Fitting a nanobody to the MakABE toxin regulator

A surface that mixes exposed hydrocarbon with charged groups poses two problems: a binder must cover the nonpolar side chains closely, and it must leave the polar ones either paired or in contact with water. The site on the Pseudomonas chlororaphis group regulator of the alpha-pore-forming tripartite toxin MakABE was of this kind, with largely hydrophobic strands bordered by loops of mixed character.

Target sequence: MANVDTGNAAGFKDINVLVVVDVENALATKNLQDNAYLVDNNKSSGSVSEGRSGLITACLNGQFVNWRVAPVVPQNHVKIISFYGPMIAEEICVPMEIKSPGDHHFRGQIQSRSKTGRWEYEVALEMNGAVLKCKAFIQVSQKL

Starting nanobody: EVQLVESGGGLVQAGGSLRLSCVASGITVSSSLLAWYRQPPGNERDWVATIFLGIKRYADSVKGRFTVSRDNAKNTLYLQMNSLEPEDTATYYCWDLQNDIWGQGTLVTVSS

Residues were numbered sequentially along each chain, without an antibody numbering scheme. All structures and effects on binding were computed, not measured. Every change was made in the nanobody, and each candidate was compared with the parent sequence, meaning the best design up to that point.

1. The change p.Phe52Pro removed a CDR2 ring that lay against target Val20, Tyr37 and Val39. It was predicted to be severely damaging. No reliable bound arrangement emerged, perhaps because proline both gave up packing and constrained the loop backbone.

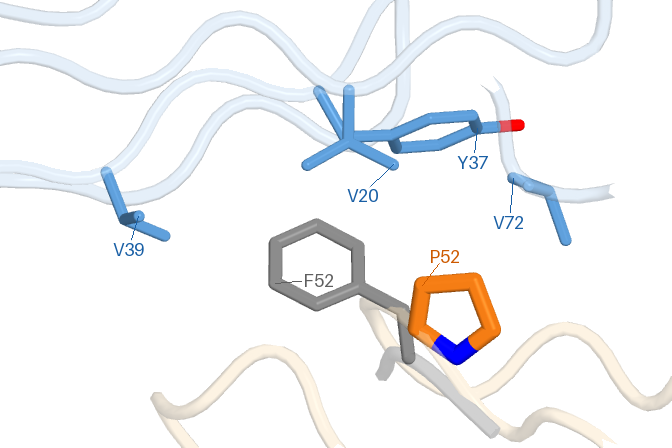
The change p.Phe52Pro is overlaid on the parent's pose near target Val20, Tyr37 and Val39, with the old side chain gray, the new one orange and target residues blue. Dashes in these pictures mark polar contacts in a single prediction; the description keeps to bonds found in a majority of the models.

2. In p.Ser31Gly + p.Leu33Gln + p.Ile55Lys, the serine had grazed target Val39, the leucine had covered target Leu18 and Val20, and the isoleucine had met target Tyr37 and Val72. The set was predicted to be strongly deleterious. The nanobody could not be placed with confidence, possibly because polar groups now faced hydrophobic surface.

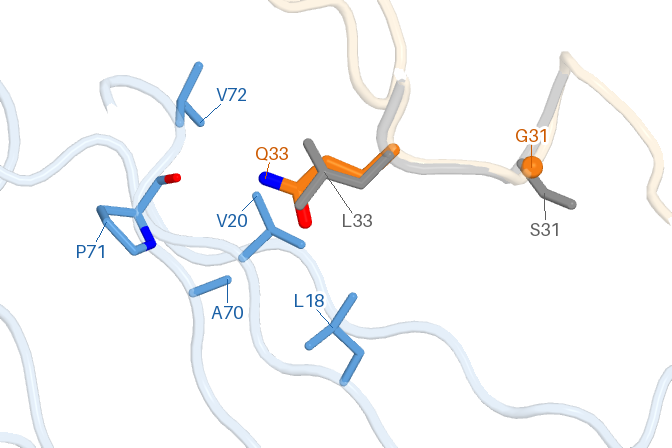
The changes p.Leu33Gln + p.Ser31Gly are overlaid on the parent's pose near target Leu18 and Val20.

3. In CDR3, p.Leu97His replaced a leucine that only brushed target Leu18 and Ala70. This was predicted to be beneficial, and the candidate became the parent sequence. Histidine packed against both residues, suggesting that a flat ring fitted there better than a branched chain.

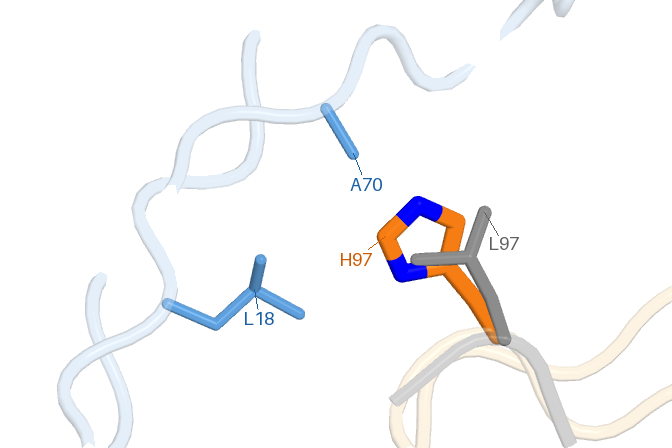
The change p.Leu97His is shown with target Leu18 and Ala70.

4. The change p.Gln98Glu put an acid in place of an amide resting on target Leu18. The predicted effect was severely damaging. Glutamate lost that contact and only skimmed target Asn16, probably because a charge is costly to shield from water beside leucine.

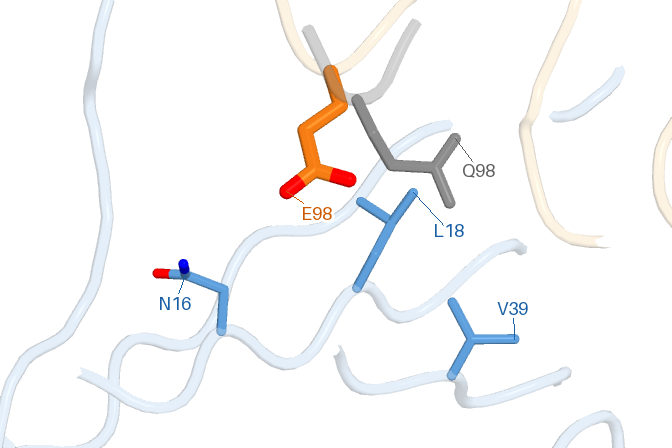
The change p.Gln98Glu appears beside target Asn16 and Leu18.

5. Before p.Ser31Ala + p.Phe52Tyr + p.Gln98Phe, the serine hydrogen-bonded to target Lys43, the phenylalanine contacted target Val20, Tyr37 and Val39, and the glutamine met target Leu18. Together these changes were predicted to be highly deleterious. Phe98 still reached target Leu18, but the Lys43 bond and Val39 packing disappeared, and either loss may have contributed.

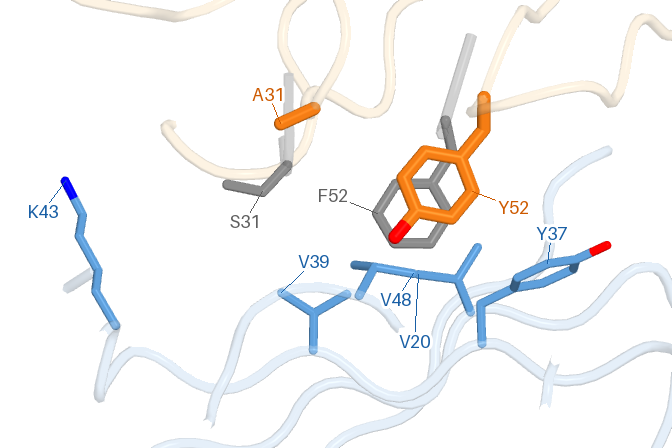
The changes p.Phe52Tyr + p.Ser31Ala are shown with target Val20, Tyr37, Val39 and Lys43.

6. With p.His97Ile, the ring lying on target Leu18 and Ala70 gave way to an aliphatic chain. The change was predicted to be damaging. Isoleucine made no lasting contact, so shape appeared to matter more here than hydrophobicity.

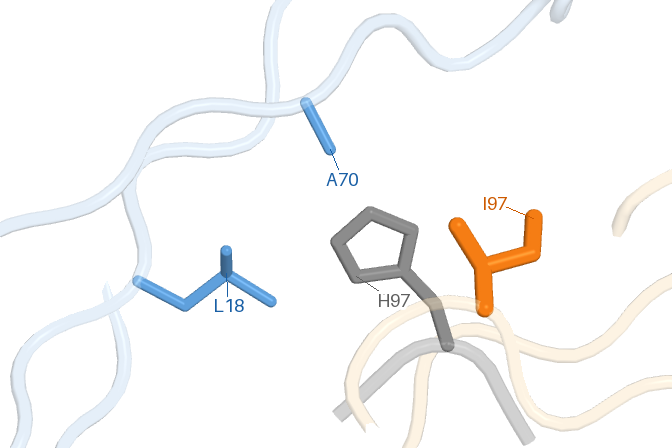
Target Leu18 and Ala70 are drawn beside p.His97Ile.

7. The set p.Thr28Ser + p.Phe52Val + p.Arg57Lys replaced a threonine without a stable contact, the ring on target Val20, Tyr37 and Val39, and an arginine that paired with target Asp22 and lay along Val72 and Val73. It was predicted to be advantageous, and all three changes entered the parent sequence. Lys57 preserved the salt bridge and packing, Ser28 grazed target Lys43, and Val52 retained only target Val20, while nanobody Leu53 gained target Val39. The smaller valine may have let CDR2 settle differently, although no change was tested alone.

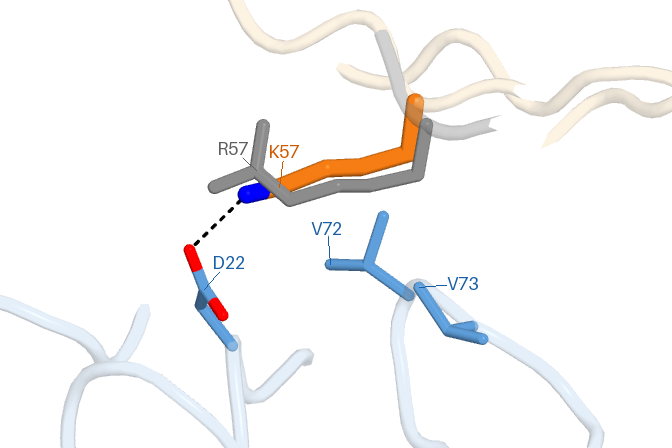
The change p.Arg57Lys is shown with target Asp22, Val72 and Val73.

8. In p.Ser28Gln + p.Leu53Arg + p.Gln98Leu, the serine had brushed target Lys43, the leucine had covered target Tyr37, Val39 and Gly51, and the glutamine had met target Leu18. A deleterious effect was predicted. Gln28 had no steady partner, Arg53 kept target Tyr37 and hydrogen-bonded to the Leu38 backbone, and Leu98 shifted to target Asn16, Val39, Asp40 and Asn41. Nanobody Ile55 also lost target Val72, so the new contacts apparently did not repay the disturbed packing.

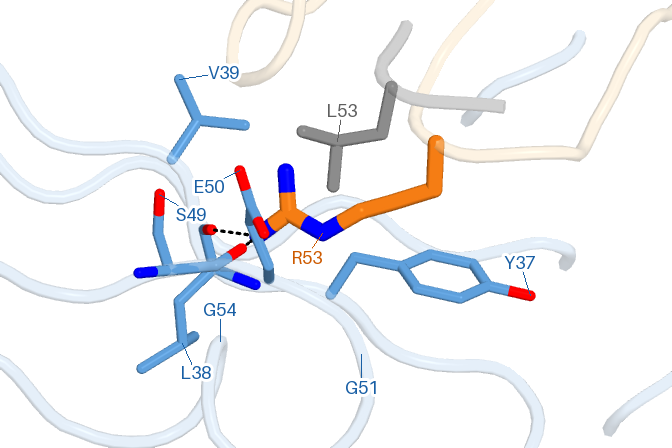
The change p.Leu53Arg appears with target Tyr37, Leu38, Val39 and Gly51.

9. The change p.Ile55Trp enlarged a side chain seated on target Tyr37 and Val72. It was predicted to be severely damaging. Tryptophan nevertheless kept both partners, hydrogen-bonded to target Tyr37 and reached target Val20, Val21, Asp22, Asn35 and Ala36. These contacts did not explain the result, though crowding near the aspartate was possible.

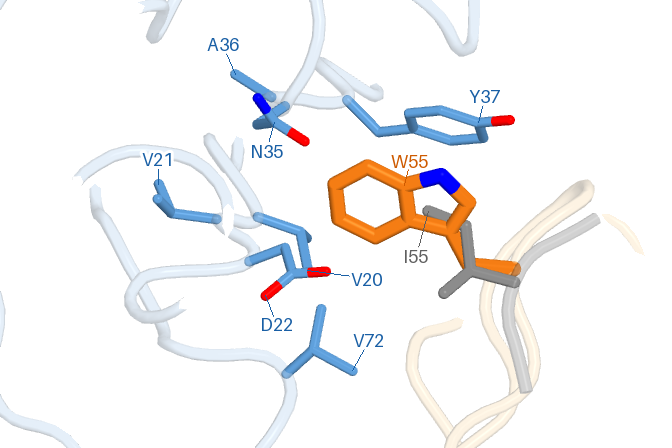
The change p.Ile55Trp is shown with target Val20, Asp22, Tyr37 and Val72.

10. Before p.Ile27Trp + p.Leu33Ser + p.Thr50Leu, the isoleucine skimmed target Asn41, the leucine covered target Leu18, and the threonine lay against target Val72 and hydrogen-bonded to its backbone. The combination was predicted to be strongly deleterious. No dependable complex was obtained, plausibly because Leu50 lacked the bonding hydroxyl and Ser33 offered little nonpolar surface.

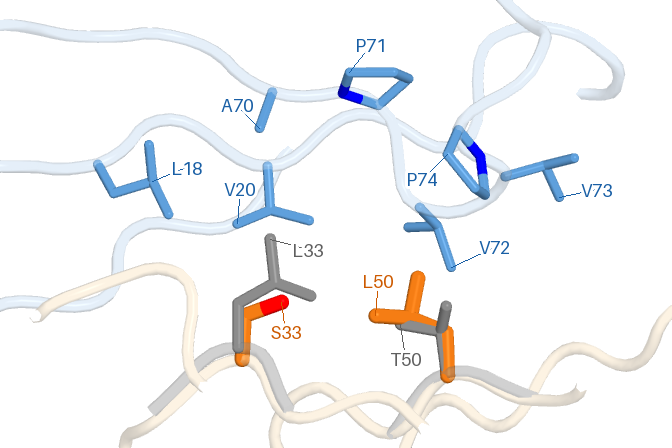
The changes p.Leu33Ser + p.Thr50Leu are overlaid on the parent's pose near target Leu18 and Val72.

11. The change p.Gln98Glu recurred in the newer parent sequence, where the glutamine still rested on target Leu18. Again it was predicted to be highly damaging. Glutamate hydrogen-bonded to target Asn41 instead, and nanobody Leu53 lost target Tyr37, suggesting that the polar bond was a poor exchange for packing.

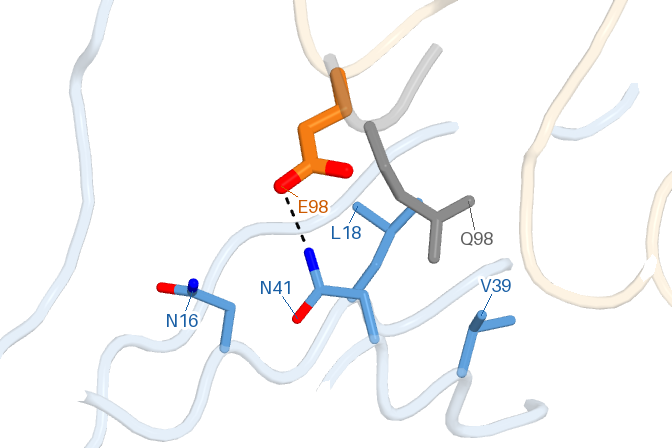
Target Asn16, Leu18, Val39 and Asn41 are drawn around p.Gln98Glu.

12. With p.Lys57Ile, an uncharged residue replaced the lysine that formed a salt bridge with target Asp22 and lay along Val72 and Val73. A severely deleterious effect was predicted. The binding position became uncertain, consistent with a need for the long, positively charged chain that lysine and arginine share.

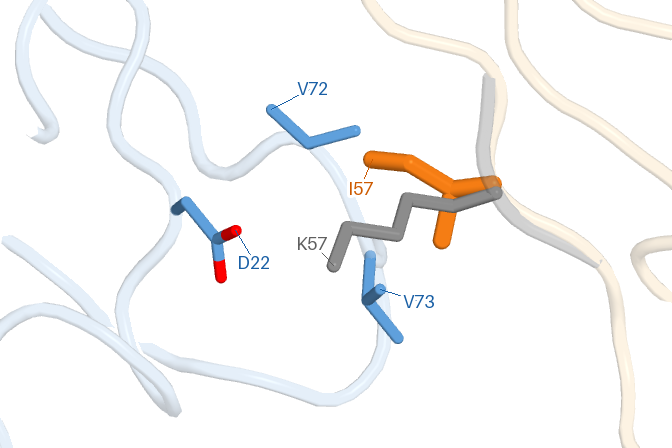
The change p.Lys57Ile is overlaid on the parent's pose near target Asp22, Val72 and Val73.

13. In CDR1, p.Ser31Gly removed a side chain from a residue in light contact with target Val39, Asp40, Asn41 and Glu50. It was predicted to be neutral and was not retained. Glycine formed a backbone-to-backbone hydrogen bond with target Asn41, which may have offset the small loss.

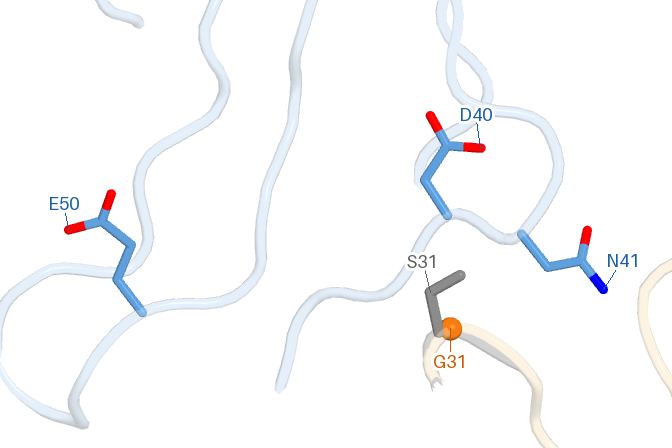
The change p.Ser31Gly appears beside target Asp40, Asn41 and Glu50.

14. The set p.Ser31Arg + p.Leu33Phe + p.Gln98Thr altered that same lightly engaged serine and two residues covering target Leu18. It was predicted to be damaging. Arg31 formed a salt bridge with target Glu50 but approached target Lys43, Phe33 contacted target Leu18 and Val20, and nanobody Val52 gained target Val72. Thr98 scarcely reached target Leu18, and this loss or the repulsion from Lys43 may have outweighed the gains.

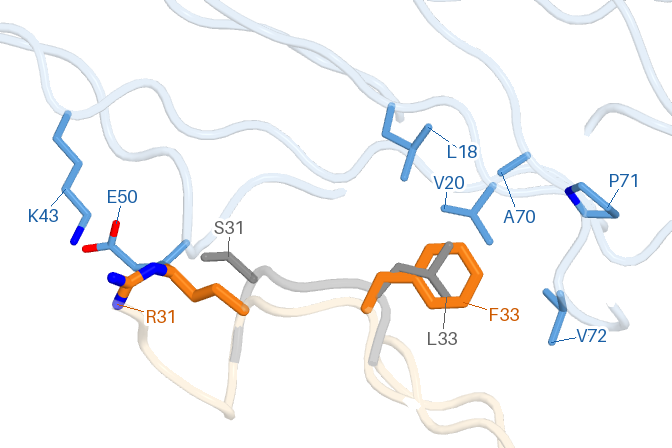
The changes p.Leu33Phe + p.Ser31Arg are shown with target Leu18, Val20, Lys43 and Glu50.

15. In p.Leu33Pro + p.Leu53Arg + p.His97Arg, the first leucine had met target Leu18, the second target Tyr37, Val39 and Gly51, and the histidine target Leu18 and Ala70. The predicted effect was strongly deleterious. No convincing placement was found; proline may have distorted the backbone, and both arginines brought charge toward nonpolar surface.

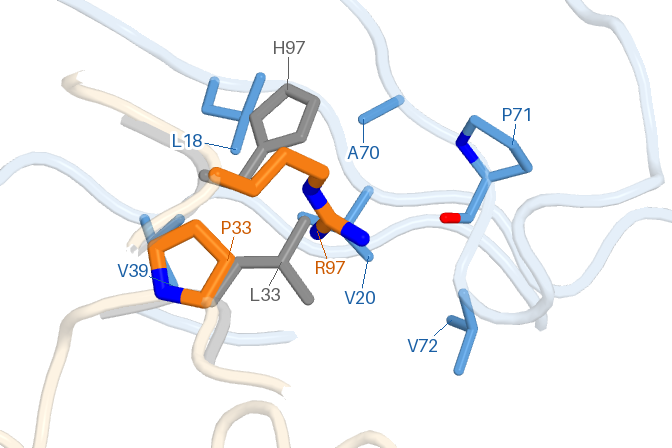
The changes p.His97Arg + p.Leu33Pro are overlaid on the parent's pose near target Leu18, Val20 and Ala70.

16. Before p.Ser31Asp + p.Leu33Ala + p.Asn99Tyr, the serine brushed target Val39, Asp40, Asn41 and Glu50, the leucine covered target Leu18, and the asparagine grazed target Asn41. These changes were predicted to be severely damaging. The complex could not be modelled confidently, perhaps because aspartate faced acidic neighbours while alanine left Leu18 less covered.

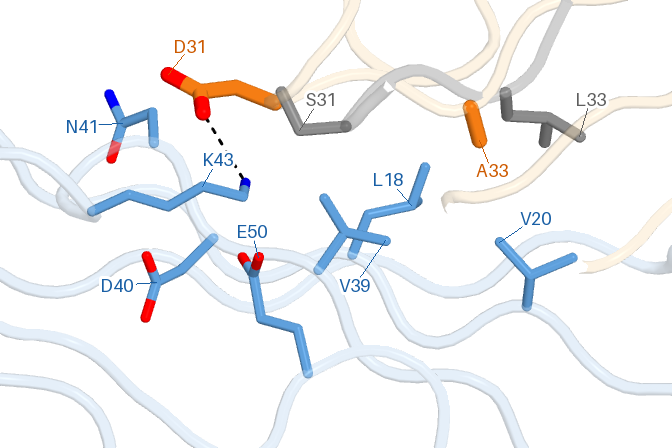
The changes p.Ser31Asp + p.Leu33Ala appear with target Leu18, Asp40 and Glu50.

17. The change p.Val52Tyr put an aromatic ring where valine had rested on target Val20. It was predicted to be highly deleterious. Tyrosine reached target Val20 and Tyr37, but nanobody Leu33 and His97 both lost target Leu18, and Leu53 lost target Val39. Since the starting design accommodated phenylalanine here, the added hydroxyl may have mattered as well as bulk.

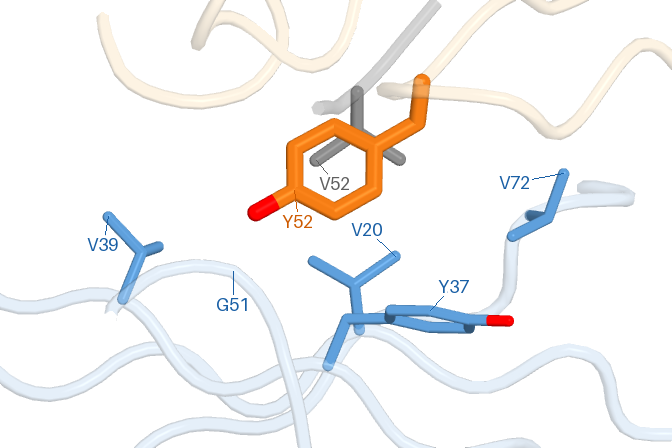
The change p.Val52Tyr is shown with target Val20, Tyr37 and Val39.

The best design was candidate 7, which carried p.Thr28Ser + p.Phe52Val + p.Arg57Lys + p.Leu97His. Together these changes were predicted to be strongly advantageous over the start, and the interface was modelled with confidence.

Final sequence: EVQLVESGGGLVQAGGSLRLSCVASGISVSSSLLAWYRQPPGNERDWVATIVLGIKKYADSVKGRFTVSRDNAKNTLYLQMNSLEPEDTATYYCWDHQNDIWGQGTLVTVSS

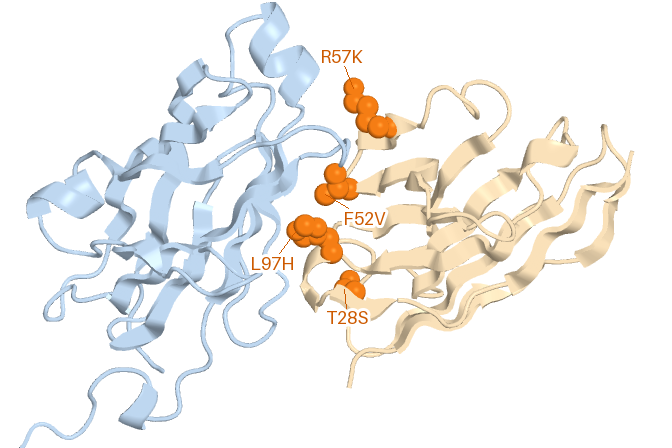
The final complex is shown with the target pale blue, the nanobody pale orange and side chains that differ from the start as orange spheres.

Against this target, the predictions favored moderately sized hydrophobic side chains over the strands: Leu33 on target Leu18, Val52 on target Val20, and Leu53 and Ile55 around target Tyr37. A histidine ring at nanobody position 97 and a neutral glutamine at 98 completed the cover of target Leu18. Along the loops, the favored design kept Trp47 against target Val73 and Pro74, Thr50 bonded to the backbone of target Val72, and a long, positive side chain at 57 paired with target Asp22. Position 31 tolerated glycine.

The predictions disfavored proline or tyrosine at nanobody position 52, tryptophan at 55, isoleucine at 57 or 97, and glutamate at 98. Every candidate that replaced Leu33 also fared worse, although each carried other changes. Overall, they favored preserving the hydrophobic fit and the salt bridge over adding contacts with larger side chains.